# Reading a minibinder's interface with a hemerythrin domain

The target, a hemerythrin domain-containing protein from Brevundimonas: MIQTHELSSQHALIMDQSRRLSGLVADVGSRGDAMVVRRLMEAIDGLLVQHLSIEDGHLYPALMKSGDPEMRDTAMSAFEDMGGLCAVWAHYRDHWTTDRILSDPRRFRTATDDIIGALSLRIAMEESVLYPAFDALQSGNRGTSAAA

The starting minibinder, 93 residues long: SKKDPLIKLIEAALQKIQKIIDNDDYPPLFKIKVKILYNGIRAFKKAYRKKGSDETLKKLKEFLKAWRKANGGRLPDFSDLEKRLERVLKRRR

Predicted complex (target, then binder):
């Protein structure tokens, strides 16, 4: 059984590393700076892959099987939006090589701020909407079983 | 047939967002952010209609704050909705 507290802890770590990335991209000037930034981008990618694997395997299937049609619709829409965000992240990760970062650090900073903004908004939606809905579904299922 | 004024403001916000989603001239990442915003606000509307709880409204307020941070306070503008949320939450304290 997946606990949304664990998912929220993963969110906290992702956002901590994203804030660190934002701080580093403000002053990228050397190849060494760009290499540190690349390693951090790859660490964030690993955290995202692990996090999304758990959500795909547990959170979304449970919400999509809910007896509440409005909850199923919300979960399906959120799942589809996640696909678009994942594609944009992958493009960002693959596009911004060390050489490209050094060639155009201003565009890189803008792109980084934009993708971090999108990640933070998604995390906010998950924590405010999806996780409480999942918790309520799990509590309701336990209560229904107990009453039976 | 009289709708909750807060629901009317939420629906107006969703219509404004839908116009942006439907406009192909906006950059792709901006449209991704706007779609996340749309889905979240729509879900808060559904939750509020079911329960009408202050907790749902507080979460909506915080979600709109997250939007402003993520987008630098630019379009769409939700000032009317945000002001109404603040007043409603103050009254219900």
């Amino acid at each position: 059984m997946i606990q949304t507290h664990e998912l929220s802890s993963q969110h906290a770590l992702i956002m901590d590393q994203s804030r660190r990335l934002s701080g580093l991209v403000a002053d990228v000037g050397s190849r060494g700076d760009a290499m540190v930034v690349r390693r951090l981008m790859e660490a964030i990618d690993g955290l995202l892959v692990q996090h999304l694997s758990i959500e795909d395997g547990h959170l979304y299937p449970a919400l999509m099987k809910s007896g509440d049609p409005e909850m199923r619709d919300t979960a399906m829409s959120a799942f589809e939006d996640m696909g678009g965000l994942c594609a944009v992240w992958a493009h960002y990760r693959d596009h911004w090589t060390t050489d490209r970062i050094l060639s155009d650090p201003r565009r890189f900073r803008t792109a980084t701020d934009d993708i971090i903004g999108a990640l933070s908004l998604r995390i906010a939606m998950e924590e405010s909407v999806l996780y409480p809905a999942f918790d309520a579904l799990q509590s309701g299922n336990r209560g229904t079983s107990a009453a039976a | 047939s009289k709708k909750d004024p807060l629901i009317k403001l939420i629906e107006a916000a969703l219509q404004k967002i839908q116009k942006i989603i439907d406009n192909d001239d906006y950059p792709p990442l901006f449209k991704i952010k706007v779609k996340i915003l749309y889905n979240g606000i729509r879900a808060f509307k559904k939750a509020y209609r079911k329960k009408g709880s202050d907790e749902t409204l507080k979460k909506l307020k915080e979600f709109l704050k997250a939007w402003r941070k993520a987008n630098g306070g630019r379009l769409p503008d939700f000032s009317d909705l945000e002001k109404r949320l603040e007043r409603v939450l103050k009254r219900r304290r």

The site is mostly helical. It combines a nonpolar stretch (the target's L85, V88, I115, A118, L121, M125 and V129) with acidic residues (its D68, E70, D73, D81 and D114). The binder meets it with its second helix, including positions 29 to 50, and its third, including 59 to 70.

Every structure and binding outcome here is computed, not measured. Each round applies swaps to the binder and compares the variant with the parent, the best design so far. Only an improvement is carried forward.

## Round 1: N39H and W67M

Up, down or flat: predicted binding after N39H and W67M?

Result: Sharply down. Histidine turns a glancing contact on the second helix into a hydrogen bond with the target's D81. On the third, methionine still touches the target's L121, though it offers less surface than tryptophan. Neither swap can be blamed individually.

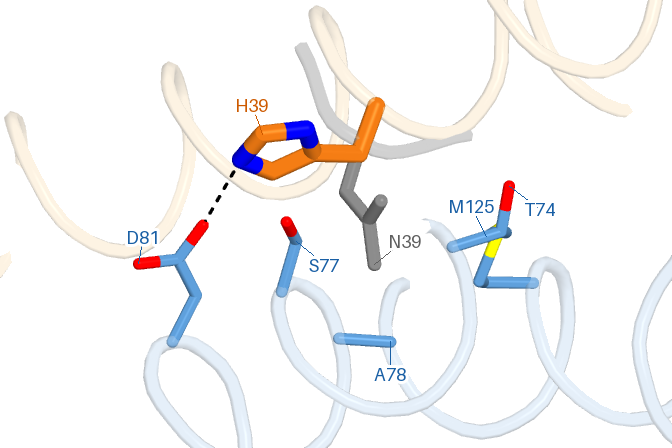
N39H near the target's S77 and D81, with the old side chain gray, the new one orange and target residues blue. The close-ups each come from a single predicted structure, whose polar contacts are dashed; the text goes by what most predictions agree on, which may be fewer bonds.

## Round 2: N39A

What is the predicted verdict on N39A?

Result: Neutral, so the parent stays. Asparagine only grazes the target's S77, A78 and D81, and alanine makes no lasting contact. The asparagine apparently contributes little.

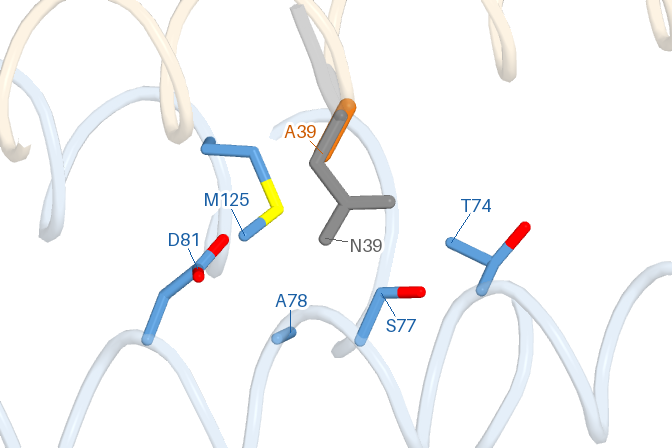
N39A beside the target's S77, A78 and D81.

## Round 3: K33L and F63I

What do K33L and F63I do to predicted affinity?

Result: They lower it. Leucine reaches the target's V88 but cannot keep lysine's salt bridge to D114. Isoleucine loses phenylalanine's contact with the target's M125, and the binder shifts position. Either loss could matter.

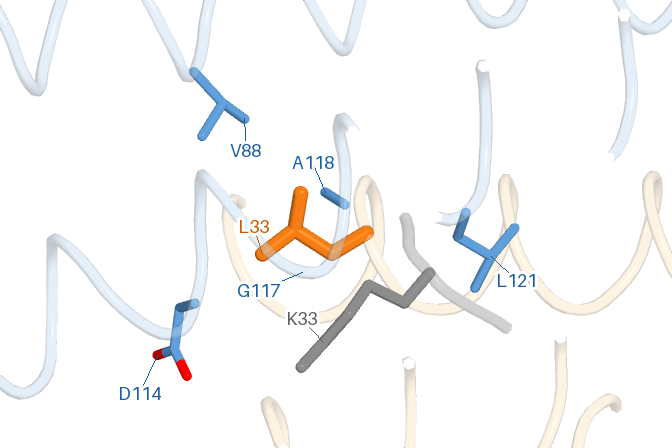
K33L with the target's V88, D114 and A118.

## Round 4: R42V and F63D

What is the net effect on predicted binding when the parent takes R42V and F63D?

Result: A large loss. The variant cannot be placed reliably on the target. Valine removes the charge that pairs with the target's D73, while aspartate puts a charge where a ring covered its L121, A124 and M125. Both are plausible causes.

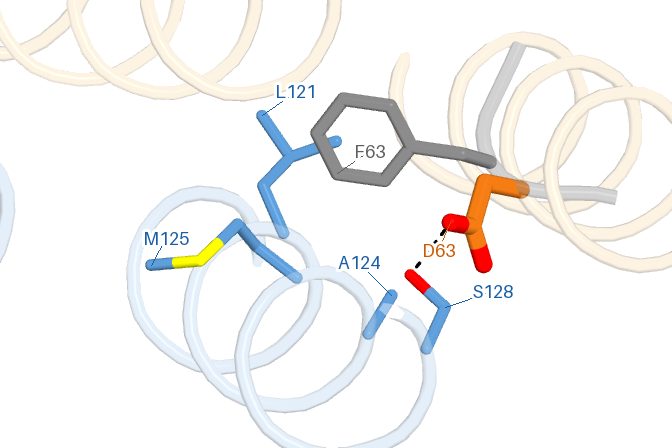
F63D with the target's L121, A124 and M125.

## Round 5: F44A and A66F

Up, down or flat: modelled binding after F44A and A66F?

Result: Far down. Alanine gives up the ring's contacts with the target's S128 and V129. The new phenylalanine lies against its S120, L121 and A124, where alanine hardly reached. It may be too bulky, or simply insufficient compensation.

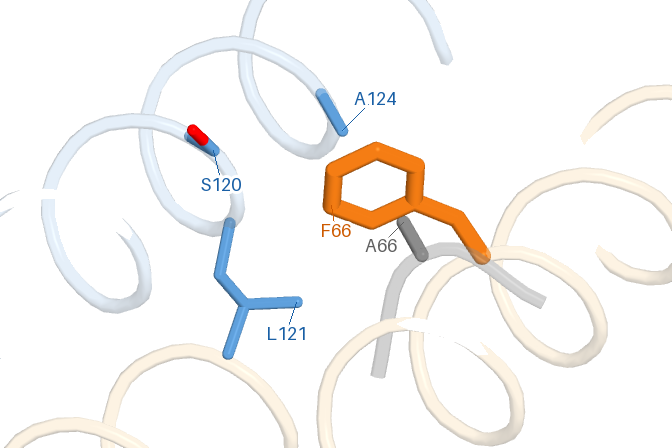
A66F facing the target's S120, L121 and A124.

## Round 6: K33I

What is the computed verdict on K33I?

Result: Detrimental. Isoleucine trades the D114 salt bridge and A118 contact for the target's V88. The binder's R74 pairs with D114 instead without rescuing the design, which suggests that lysine's own placement matters.

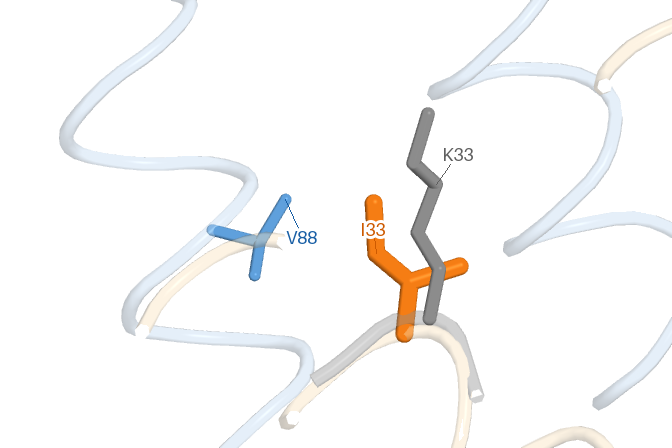
K33I and the target's V88, with the old binder overlaid on the new pose.

## Round 7: K33E and R42I

What do K33E and R42I do to expected affinity?

Result: They lower it greatly. The salt bridges to the target's D114 and D73 both disappear. Glutamate keeps the A118 contact but probably repels D114, and isoleucine finds no stable partner.

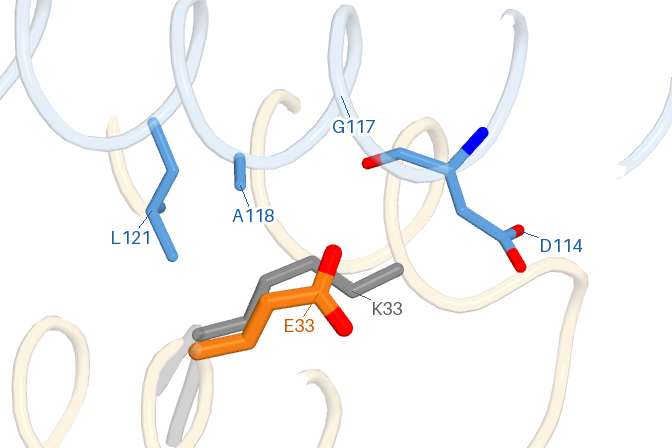
K33E near the target's D114 and A118.

## Round 8: A43I

What is the net effect on modelled binding when the parent takes A43I?

Result: A loss. Isoleucine keeps alanine's contact with the target's V129 and adds T74. The contacts do not explain the drop, though a branched side chain may crowd this spot.

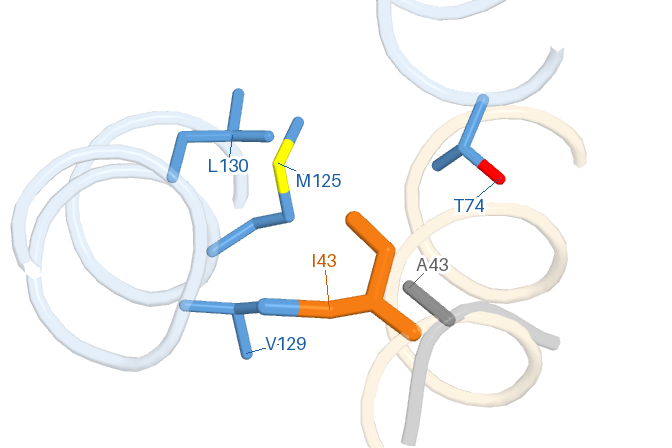
A43I beside the target's T74 and V129.

## Round 9: K50R and A70Q

Up, down or flat: predicted binding after K50R and A70Q?

Result: Down. Arginine preserves the salt bridge to the target's D68, and glutamine, like alanine, meets its G117. With the partners unchanged, the cause is unclear. Glycine allows close helix approach, which a longer side chain might hinder.

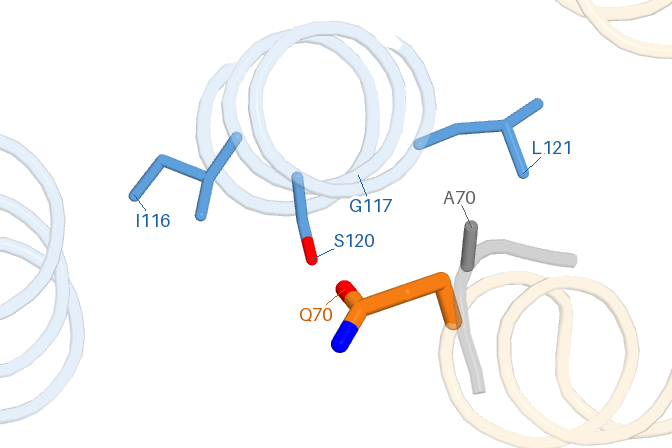
A70Q opposite the target's G117, S120 and L121.

## Round 10: N39A and F44Y

What is the predicted verdict on N39A with F44Y?

Result: Strongly detrimental. Alanine again makes no lasting contact. Tyrosine keeps the target's S128 and V129 and adds a hydrogen bond to S128. Since N39A alone is neutral, tyrosine is the likely cause, perhaps because its hydroxyl costs more to accommodate than the bond repays.

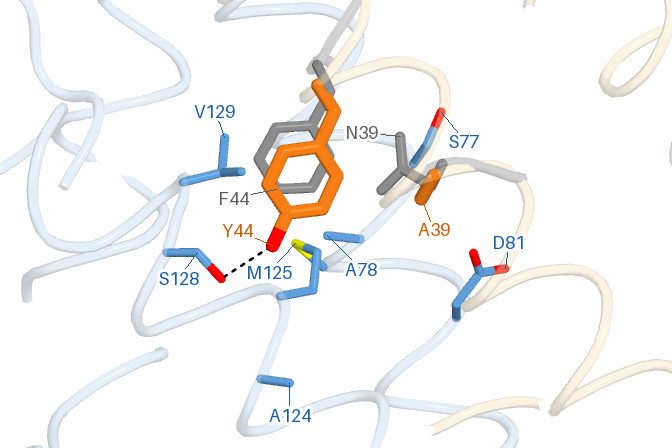
F44Y and N39A with the target's S77, D81, S128 and V129.

## Round 11: A43E and F63H

What do A43E and F63H do to computed affinity?

Result: They lower it sharply. Glutamate gains a hydrogen bond to the target's T74, histidine loses its A124, and the binder's K50 parts from D68. Both swaps bring polar groups against nonpolar surface, a plausible penalty.

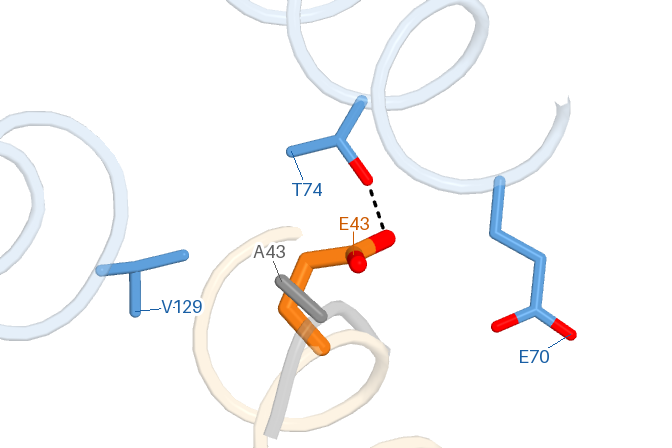
A43E near the target's E70, T74 and V129.

## Round 12: K33Y

What is the net effect on predicted binding when the parent takes K33Y?

Result: A large loss. Tyrosine touches the target's D114 and A118 and hydrogen-bonds to the D114 backbone, while the binder's R74 takes over the salt bridge. Neither seems to replace a positive charge at position 33.

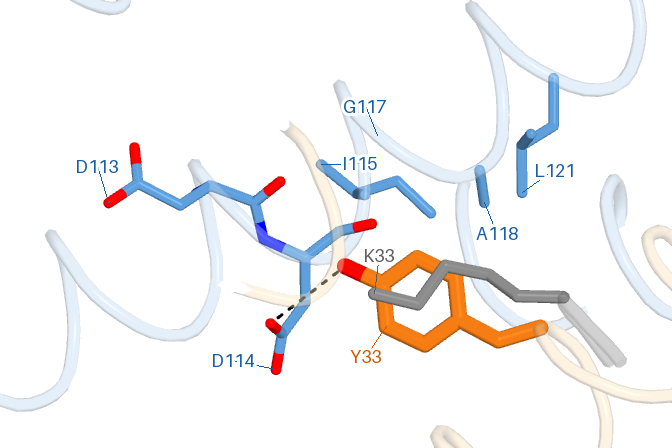
K33Y with the target's D114 and A118.

## Round 13: K59Y and W67L

Up, down or flat: expected binding after K59Y and W67L?

Result: Steeply down. No trustworthy placement emerges, so the new contacts are unknown. In the parent, K59 rests against the target's S128 and W67 against L121. Both designs that replace tryptophan fare badly, but each carries a second swap.

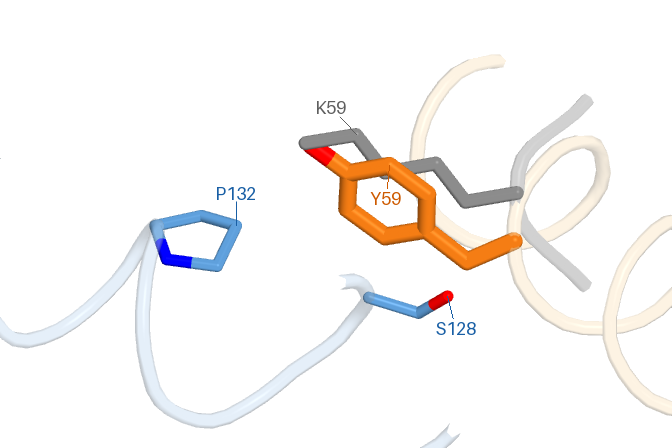
K59Y near the target's S128 and P132.

## Round 14: K33M and F63E

What is the modelled verdict on K33M with F63E?

Result: Strongly detrimental. Methionine follows lysine in touching the target's D114 and A118 but has no charge. Glutamate only brushes L121 and A124, and the binder's A43 and A70 lose contacts too. A salt bridge and a nonpolar anchor go together, so their shares are unknown.

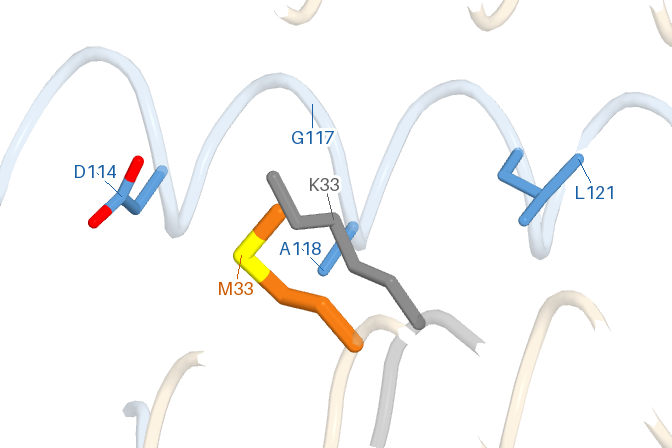
K33M beside the target's D114 and A118.

## Round 15: K46Y

What does K46Y do to predicted affinity?

Result: It raises it, and this variant becomes the parent. Lysine touches the target's E70, forms a salt bridge with D73 and hydrogen-bonds to T74. Tyrosine instead lies across D68, E70 and M71 and hydrogen-bonds to D68. Its broad ring may suit this edge of the site, and the lost bridge may be affordable because the binder's R42 also serves D73.

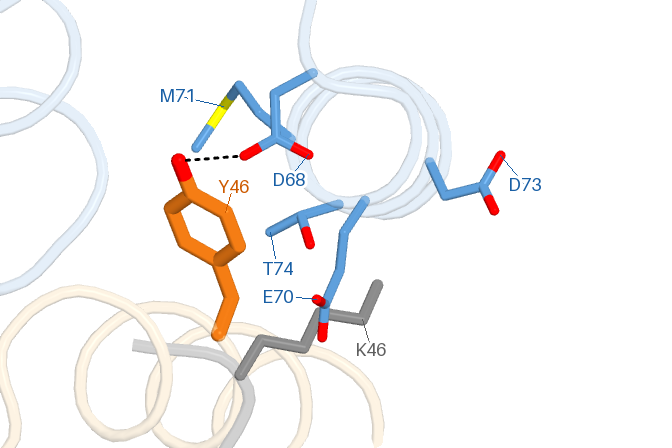
K46Y among the target's D68, E70, M71, D73 and T74.

## Round 16: L29V and F44L

What is the net effect on computed binding when the parent takes L29V and F44L?

Result: A gain, and both swaps join K46Y in the new parent. Valine keeps the target's V88 and D114 and adds I115. Leucine keeps V129 but releases S128. Nearby, the binder's I32 gains the target's G84 and L85, while some other contacts lapse. Smaller nonpolar side chains may seat the helix better, though neither swap is tested alone.

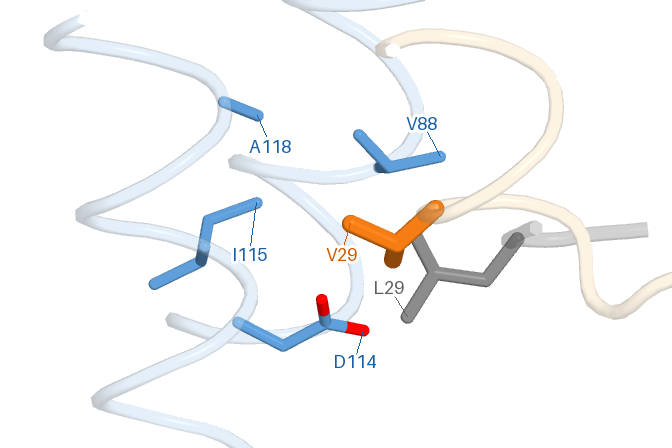
L29V with the target's V88, D114 and I115.

## Round 17: K35R

Up, down or flat: predicted binding after K35R?

Result: Flat, so lysine stays. Both side chains are positive and only skim the target's D81, leaving the interface much as it was.

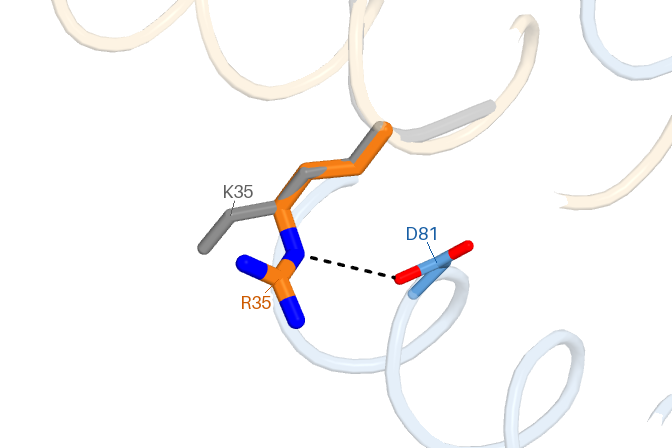
K35R near the target's D81.

## Round 18: K50R

What is the predicted verdict on K50R?

Result: Neutral, and the parent is kept. Lysine now bridges the target's D68 and E70, whereas arginine bridges only D68, which seems enough. This hints that A70Q caused the drop in round 9, although that parent was different.

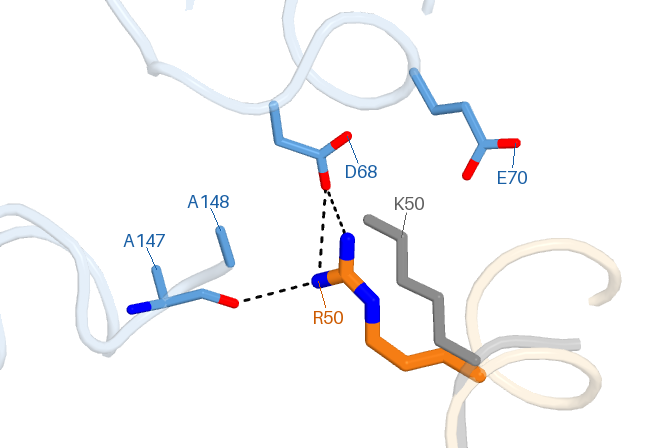
K50R with the target's D68 and E70.

## What does this target want from a binder?

The best design carries L29V, F44L and K46Y. It is predicted to bind far better than the start, with a confidently modelled interface.

Its sequence: SKKDPLIKLIEAALQKIQKIIDNDDYPPVFKIKVKILYNGIRALKYAYRKKGSDETLKKLKEFLKAWRKANGGRLPDFSDLEKRLERVLKRRR

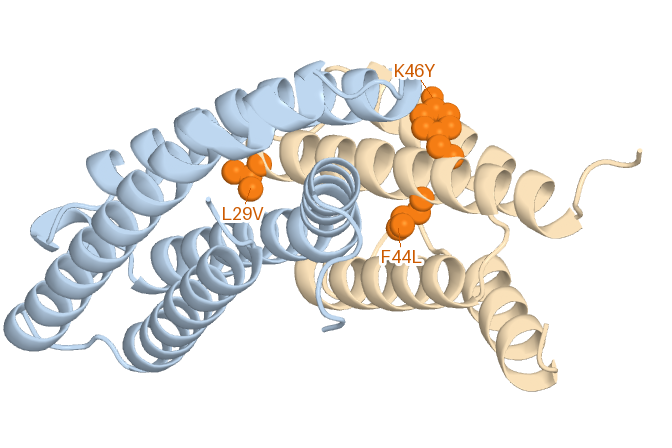
The final complex, with the target pale blue, the binder pale orange and side chains changed from the start as orange spheres.

The predictions favor a nonpolar core. The binder's V29 and I32 meet the target around V88, I36 covers L121 and M125, and L44 meets V129. The aromatic F63 and W67 also converge on the target's L121 and look worth keeping, although they are only ever replaced alongside other swaps.

Around that core, the models favor positive side chains facing acids: the binder's K33 with the target's D114, R42 with D73, and lysine or arginine at 50 with D68. The case for K33 is the best supported, since every design replacing it does worse. Position 46 prefers tyrosine, which in the final model rests against the target's E70. Binder positions 43 and, less certainly, 70 seem best kept small, while 35 and 39 tolerate the mild swaps tried alone.

The predictions argue against removing the charge at 33, adding bulk at 43, and placing polar groups at 44 or 63. An extra contact or hydrogen bond does not by itself improve predicted binding.